# A nanobody against a Mesorhizobium Rap1a domain protein

A lone histidine, set in a loop between helices, marked the binding site on the target, a Rap1a immunity protein domain-containing protein from Mesorhizobium. Beside it lay a leucine-rich patch bordered by basic side chains.

Target sequence: MQSVGTAIALVIVSVGTAGADGKSSREAYDTCLTDGMVKFKDLCEPADQIAEAVVIGCNPQLYSLLTFLEHLKVSDLVKLAAQARHTKADQIMSLLLEYRLQHPCQ

Starting nanobody (VHH), numbered sequentially rather than by an antibody scheme: QVQLVETGGGLVQAGGSLRLSCATSGFISSNDEVGWYRQAPGKERELVASIFFDDITLYADSVKGRFTISRDNAKNTISLEMNSLKPDDTAVYYCNIFDLDTGRRSNWGQGTQVTVSS

This is the structural model for those sequences.
């Protein structure tokens, strides 16, 4: 999937309502994660630390997306956010390690 | 308009297992939140397990480690594997889909009764 070069020129002025619907909010979250990973891909810090920094940096987009799940209790939304960050951090870490096979840190 | 049919319920002894299935008439989008809920007599319907995008899952604390939710988008089905069942799990179980793109929740079906005897 990751269309790194296309994720950009999205001008969203409203915080907490990023996008008019759940689809655009999901795309904004995915874009934030991709942009973060690309931004840091050549750093030689531990891959898990880069992955965590990327997912934390996208918390605003994650929380905006979660506001569409009005049927869930706040406690469930907190758990879902934590699970989402964990899942995405694992995915990003795997991609960074694959990237380092072709671009070894020196 | 999505139709949901829950199956797989029944009477089982404590410690036993059941597998619930939910057949849907429409496609399940990767953006949809899908879930299993349950309602015991005199209680409110409660979330049991749900799957969000990228297979991010959420379980009620009372069922963690015992229940597993899954979906098969090719077959338009949502499943709940229930192990180590307890009398407190006795309830009518419902599946439901929330369409993230439209903000619409599917209608509730008839559900499937799960009864766990001690």
């Amino acid at each position: 999937m990751q269309s790194v070069g296309t994720a950009i020129a999205l001008v969203i002025v409203s915080v907490g309502t990023a996008g008019a619907d759940g689809k655009s909010s999901r795309e904004a979250y995915d874009t934030c994660l991709t942009d973060g990973m690309v931004k840091f891909k050549d750093l030689c810090e531990p891959a898990d630390q880069i992955a965590e920094a990327v997912v934390i940096g996208c918390n605003p987009q994650l929380y905006s997306l979660l506001t569409f799940l009005e049927h869930l209790k706040v406690s469930d939304l907190v758990k879902l956010a934590a699970q989402a960050r964990h899942t995405k951090a694992d995915q990003i870490m795997s991609l960074l390690l694959e990237y380092r096979l072709q671009h070894p840190c020196q | 308009q999505v139709q949901l049919v829950e199956t797989g319920g029944g009477l089982v002894q404590a410690g036993g297992s059941l597998r619930l299935s939910c057949a849907t008439s429409g496609f399940i989008s990767s953006n949809d939140e899908v879930g299993w809920y349950r309602q015991a007599p005199g209680k409110e319907r409660e979330l049991v397990a749900s799957i969000f995008f990228d297979d991010i899952t959420l379980y009620a604390d009372s069922v963690k480690g015992r229940f597993t939710i899954s979906r098969d988008n090719a077959k338009n089905t949502i499943s709940l594997e229930m192990n180590s069942l307890k009398p407190d799990d006795t309830a009518v179980y419902y599946c439901n889909i929330f369409d993230l793109d439209t903000g619409r929740r599917s209608n509730w079906g008839q559900g499937t009764q799960v009864t766990v005897s001690s």

All structures and binding outcomes here were computed, not measured.

Initially, binder F52, F53, F98 and L100 covered the patch formed by target L65, F68, L69 and L80. Binder E33 hydrogen-bonded to the histidine, H71, while binder aspartates paired with target R26, K79 and K88. Below, residues belong to the binder unless marked as the target's. Each candidate was built on the incumbent, the best design so far, and its substitutions were kept only if it ranked higher.

## F53L + L100K

When F53L + L100K entered the binder, predicted affinity fell. In CDR2, F53 had rested against target R26, Y29 and L65, and in CDR3, L100 against target G22 and L65. No reliable pose emerged; losing a ring or bringing charge to a nonpolar patch could each have been responsible.

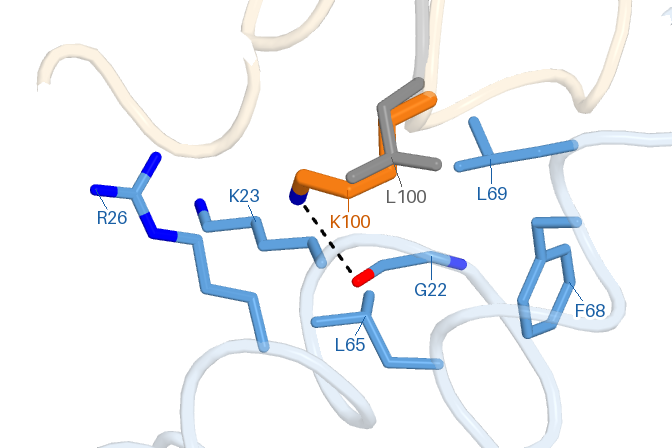
L100K, with the old side chain gray, the new one orange, and target residues including G22, L65 and F68 blue. Throughout, dashed lines are the polar contacts of just the one model drawn; the text goes by what most predictions agree on, which may be fewer bonds.

## L58Q + F98Y

Following L58Q + F98Y, modelled affinity decreased sharply relative to the incumbent. L58 in CDR2 had lain against target D76 and K79, and F98 in CDR3 against target F68, L69 and H71. Both substitutions added polarity, but the complex was too uncertain to interpret.

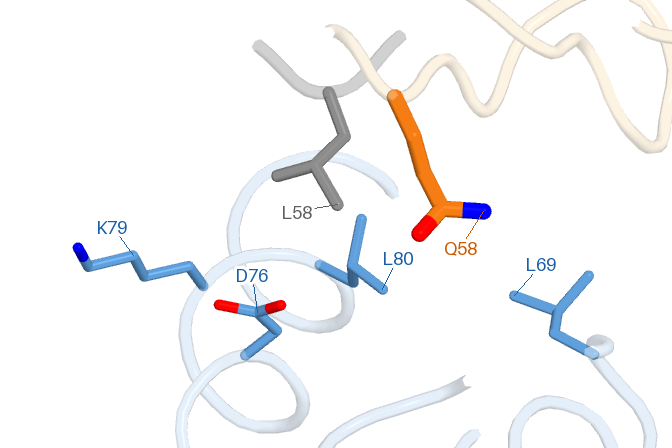
L58Q beside target D76, K79 and L80.

## T57I + F98Y

T57I + F98Y boosted predicted affinity and was carried forward. Y98 kept its ring against target L69 and H71 and added a hydrogen bond to the backbone of target F68. Position 57 only grazed target Q83, before and after. Elsewhere, D55 gained a salt bridge to target K88, while D54 lost one to target R26. Tyrosine was evidently acceptable, which cast suspicion on L58Q in the preceding candidate.

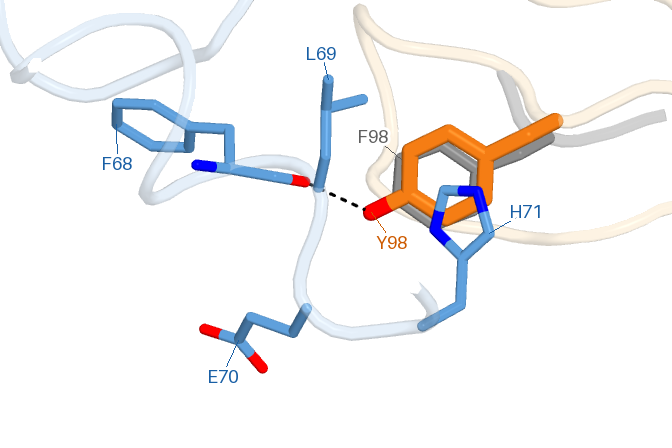
F98Y beside target F68, L69, E70 and H71.

## D55Y + R105N

With D55Y + R105N, the candidate ranked far below the incumbent in predicted binding. D55 had engaged target K88 and Q91, and R105 in CDR3 had leaned on target H71. Losing the salt bridge was a plausible cause, though no dependable pose was available to support it.

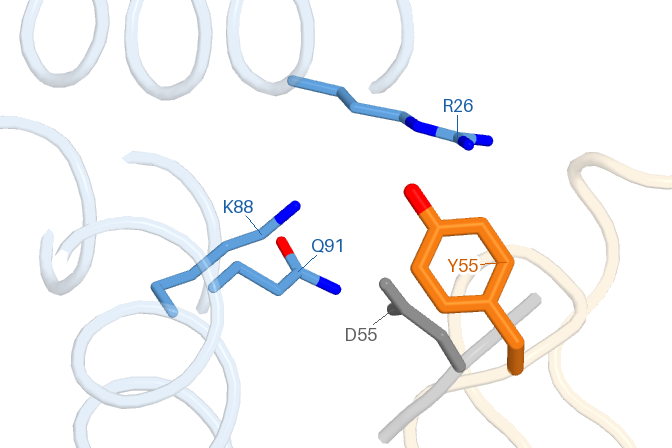
D55Y near target R26, K88 and Q91.

## F52M + L100T

Introducing F52M + L100T made computed affinity fall steeply. F52 in CDR2 had sat among target L69, L72 and L80, and L100 against target G22 and F68. The candidate could not be placed confidently. A flexible chain and a small polar one may have covered these surfaces poorly.

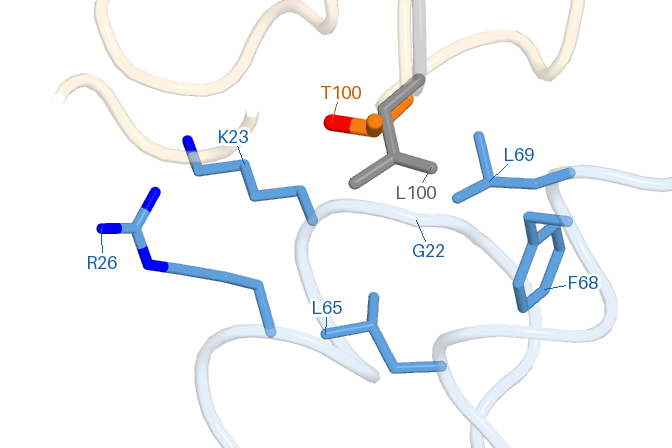
L100T near target G22, L65 and F68.

## S30M + D55G

Predicted affinity decreased greatly after S30M + D55G. The backbone of S30 in CDR1 had hydrogen-bonded to target R26, and D55 had held target K88 and Q91; neither replacement made a lasting contact. D54 took over the pairing with target K88, apparently without making up the loss.

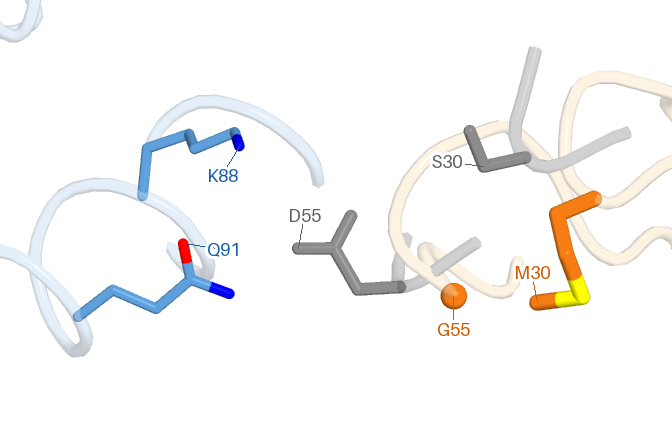
S30M + D55G with target K88 and Q91.

## E33D + I57T

E33D + I57T compromised modelled affinity. E33 in CDR1 had hydrogen-bonded to target H71, whereas aspartate, one methylene shorter, merely brushed target L69. Position 57 stayed peripheral, but D55 lost its links to target K88 and Q91, so shorter reach was only one possible explanation.

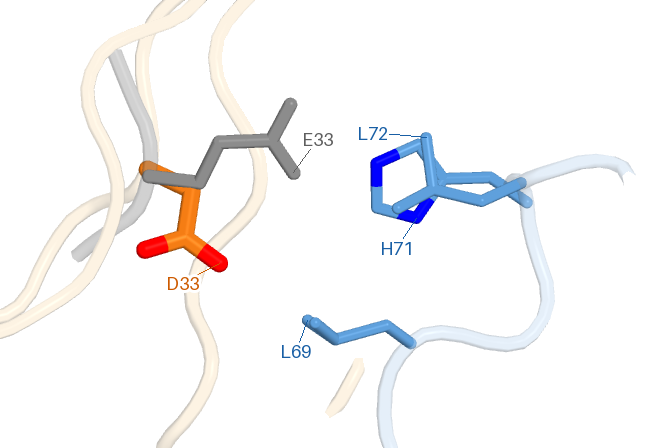
E33D near target L69, H71 and L72.

## E33Q + L100M

With E33Q + L100M, the candidate was predicted to outrank the incumbent, and replaced it. Glutamine preserved glutamate's length and its hydrogen bond to target H71, suggesting that charge was dispensable there. Methionine kept leucine's contacts with target G22 and F68 and added target L65 and L69, perhaps because an unbranched chain followed the surface more closely.

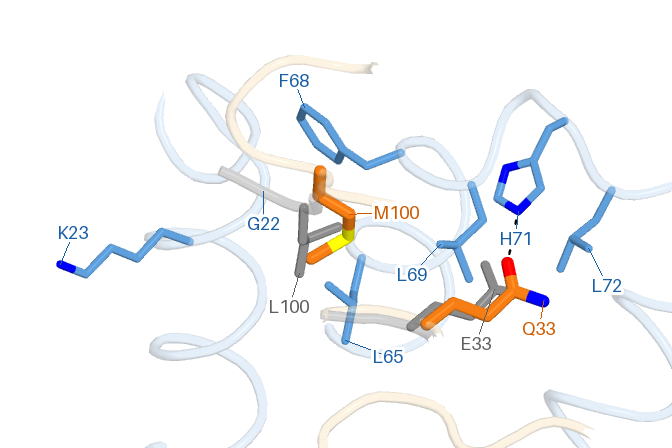
E33Q + L100M with target G22, L65, F68, L69 and H71.

## D54N + L58F

When D54N + L58F was introduced, expected affinity dropped heavily. D54, paired with target R26 in this incumbent, gave way to an asparagine with no stable partner. F58 met target D76 and L80, whereas leucine had met target K79. The binder shifted and Q33 lost its bond to target H71, possibly to accommodate the larger ring.

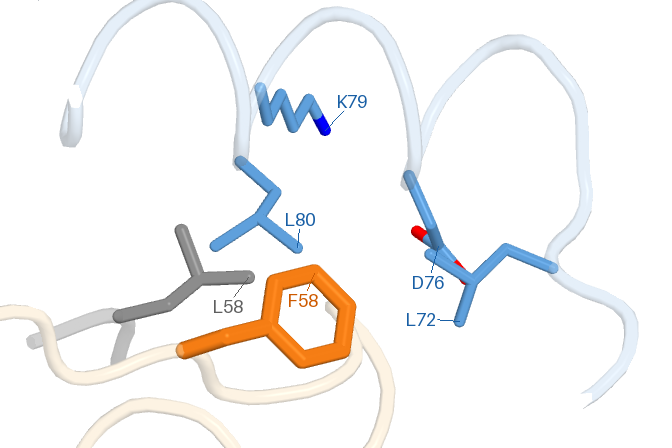
L58F among target L72, D76, K79 and L80.

## T102G + R104G

Following T102G + R104G, computed affinity increased, and both glycines were kept. Neither CDR3 position touched the target consistently, before or after, so direct contacts did not explain the gain. Elsewhere, N31 gained a hydrogen bond to target R26 and I56 reached target T87, while Q33 lost its bond to target H71.

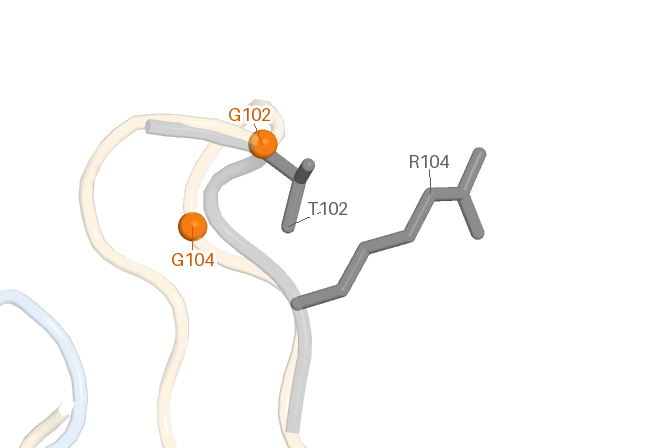
T102G + R104G, with no target residue near enough to draw.

## N31A + M100L

N31A + M100L left predicted affinity about level, and the incumbent stayed. Alanine gave up the CDR1 hydrogen bond from N31 to target R26, but D32 and D54 formed salt bridges with that arginine. Leucine at 100 exchanged target L65 for target K23 and R26. Gains and losses may have cancelled.

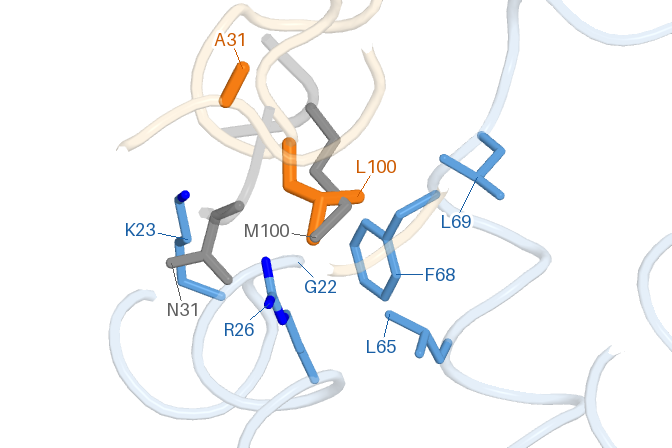
N31A + M100L with target G22, K23, R26 and F68.

## F53I + D101L

With F53I + D101L, modelled binding ranked far below the incumbent's. Isoleucine still touched target R26 and L65, but lost target L69 and the backbone hydrogen bond to the arginine. Leucine at 101 removed a charge repulsion with target D21, yet sacrificed hydrogen bonds to the backbone of target G22 and K23. Either loss could have mattered.

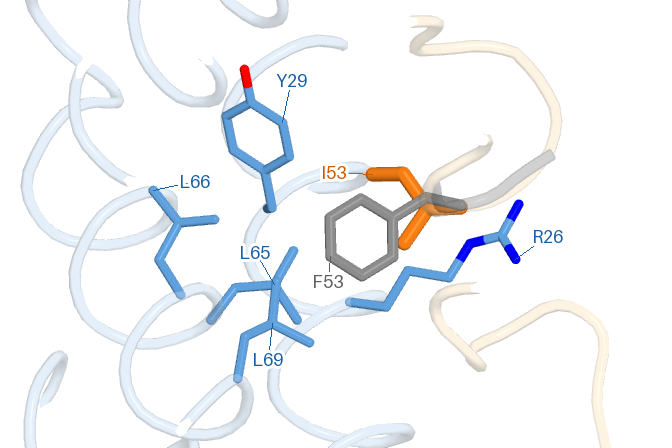
F53I beside target R26, L65 and L69.

## N31A + D54G

When N31A + D54G went in, predicted affinity rose, giving a new incumbent. D32 again paired with target R26 once N31 was replaced, and Q33 regained its bond to target H71. Position 54 only skimmed target R26 in either form. Since N31A had brought no net gain alongside M100L, glycine's backbone freedom or the retained methionine may have made the difference.

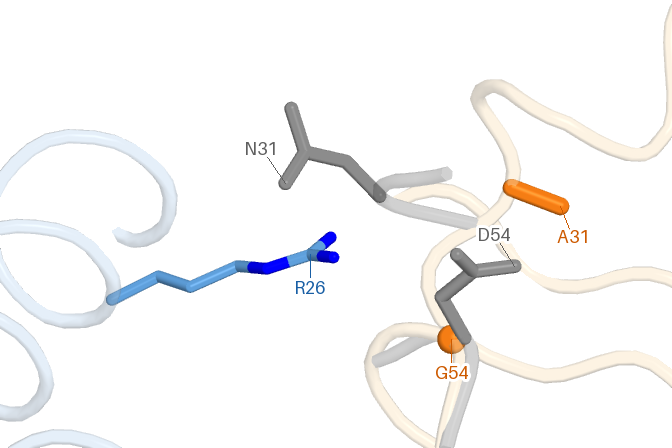
N31A + D54G near target R26, with the old binder laid onto the new pose.

## F53Y + L58I

Relative to the incumbent, computed affinity decreased after F53Y + L58I. Tyrosine retained the packing against target R26, L65 and L69 but lost the backbone hydrogen bond to the arginine. Isoleucine kept target K79 and L80 and added target Q83. A hydroxyl near leucines, or altered branching at 58, may have outweighed that addition.

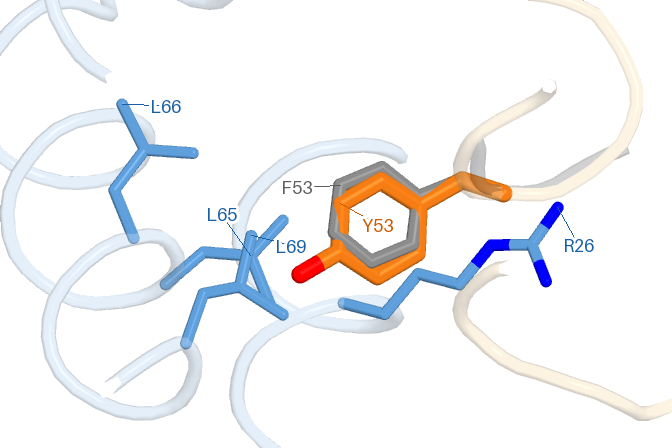
F53Y beside target R26, L65, L66 and L69.

## I56N + L58F

I56N + L58F severely compromised predicted affinity. I56 in CDR2 had stretched along target Q83, A84, T87 and K88; asparagine hydrogen-bonded to the threonine but left the alanine and lysine. F58 added contact with target D76. As in the earlier L58F candidate, the binder shifted and Q33 released target H71, again suggesting too much bulk at 58.

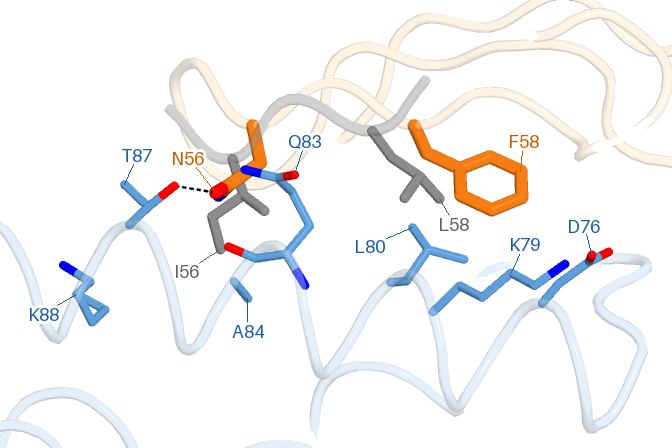
I56N + L58F along target D76, K79, L80, Q83 and T87.

## F52L + D55Q

With F52L + D55Q, the candidate was predicted to bind far less well than the incumbent. Leucine kept target L69 and L80 but no longer reached target L72. Glutamine hydrogen-bonded to target K88 and Q91 without aspartate's salt bridge. Ring size, charge or both appeared to matter.

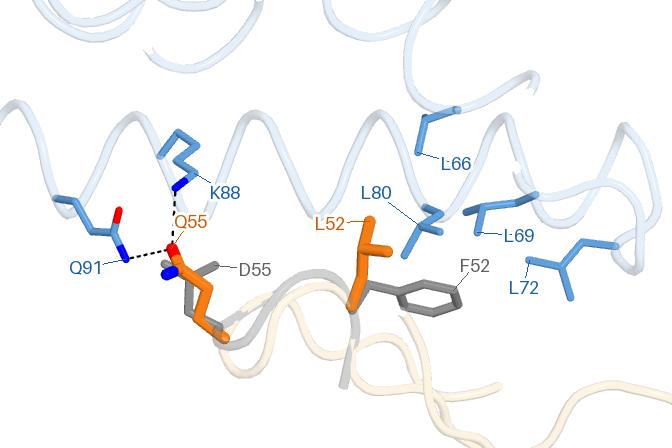
F52L + D55Q with target L69, L72, L80, K88 and Q91.

## G54M + Y98D

Introducing G54M + Y98D sent modelled affinity down sharply. Methionine found no steady partner where glycine had grazed target R26. D98 hydrogen-bonded to target H71 but surrendered tyrosine's packing and its bond to the backbone of target F68. A short carboxylate was probably a poor substitute for a ring here.

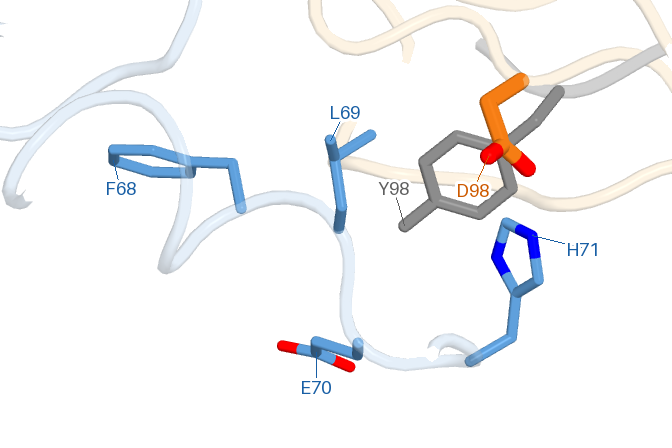
Y98D beside target F68, L69, E70 and H71.

## The resulting design

The best design carried N31A + E33Q + D54G + T57I + F98Y + L100M + T102G + R104G. It ranked far above the start in predicted binding, with a confidently modelled interface.

Final sequence: QVQLVETGGGLVQAGGSLRLSCATSGFISSADQVGWYRQAPGKERELVASIFFGDIILYADSVKGRFTISRDNAKNTISLEMNSLKPDDTAVYYCNIYDMDGGGRSNWGQGTQVTVSS

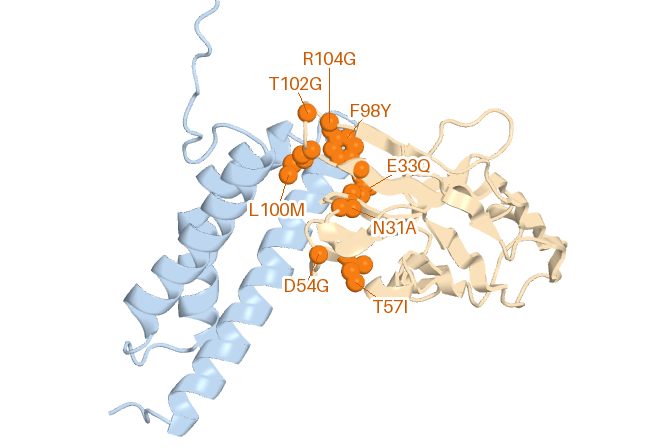
The final complex, with the target pale blue, the binder pale orange, and side chains that differ from the start as orange spheres.

## What the target wanted

The predictions favored a nonpolar core: phenylalanines at 52 and 53 against the target's leucines, methionine at 100 over target L65 and F68, and tyrosine at 98 for both packing and a hydrogen bond to the target backbone. Aliphatic I56 and L58 suited the helix running through target K79 to K88.

Around that core, they favored carboxylates at 32, 55 and 61, facing target R26, K88 and K79 respectively, and a hydrogen-bonding side chain at 33 long enough to reach target H71. Small residues were accommodated at 31, 54, 102 and 104.

Because substitutions came in pairs, individual preferences remained inferences. Within that limit, the predictions argued against removing the rings at 52, 53 or 98, neutralizing D55, placing a bulky ring at 58, or putting polar side chains at 56, 58 or 100.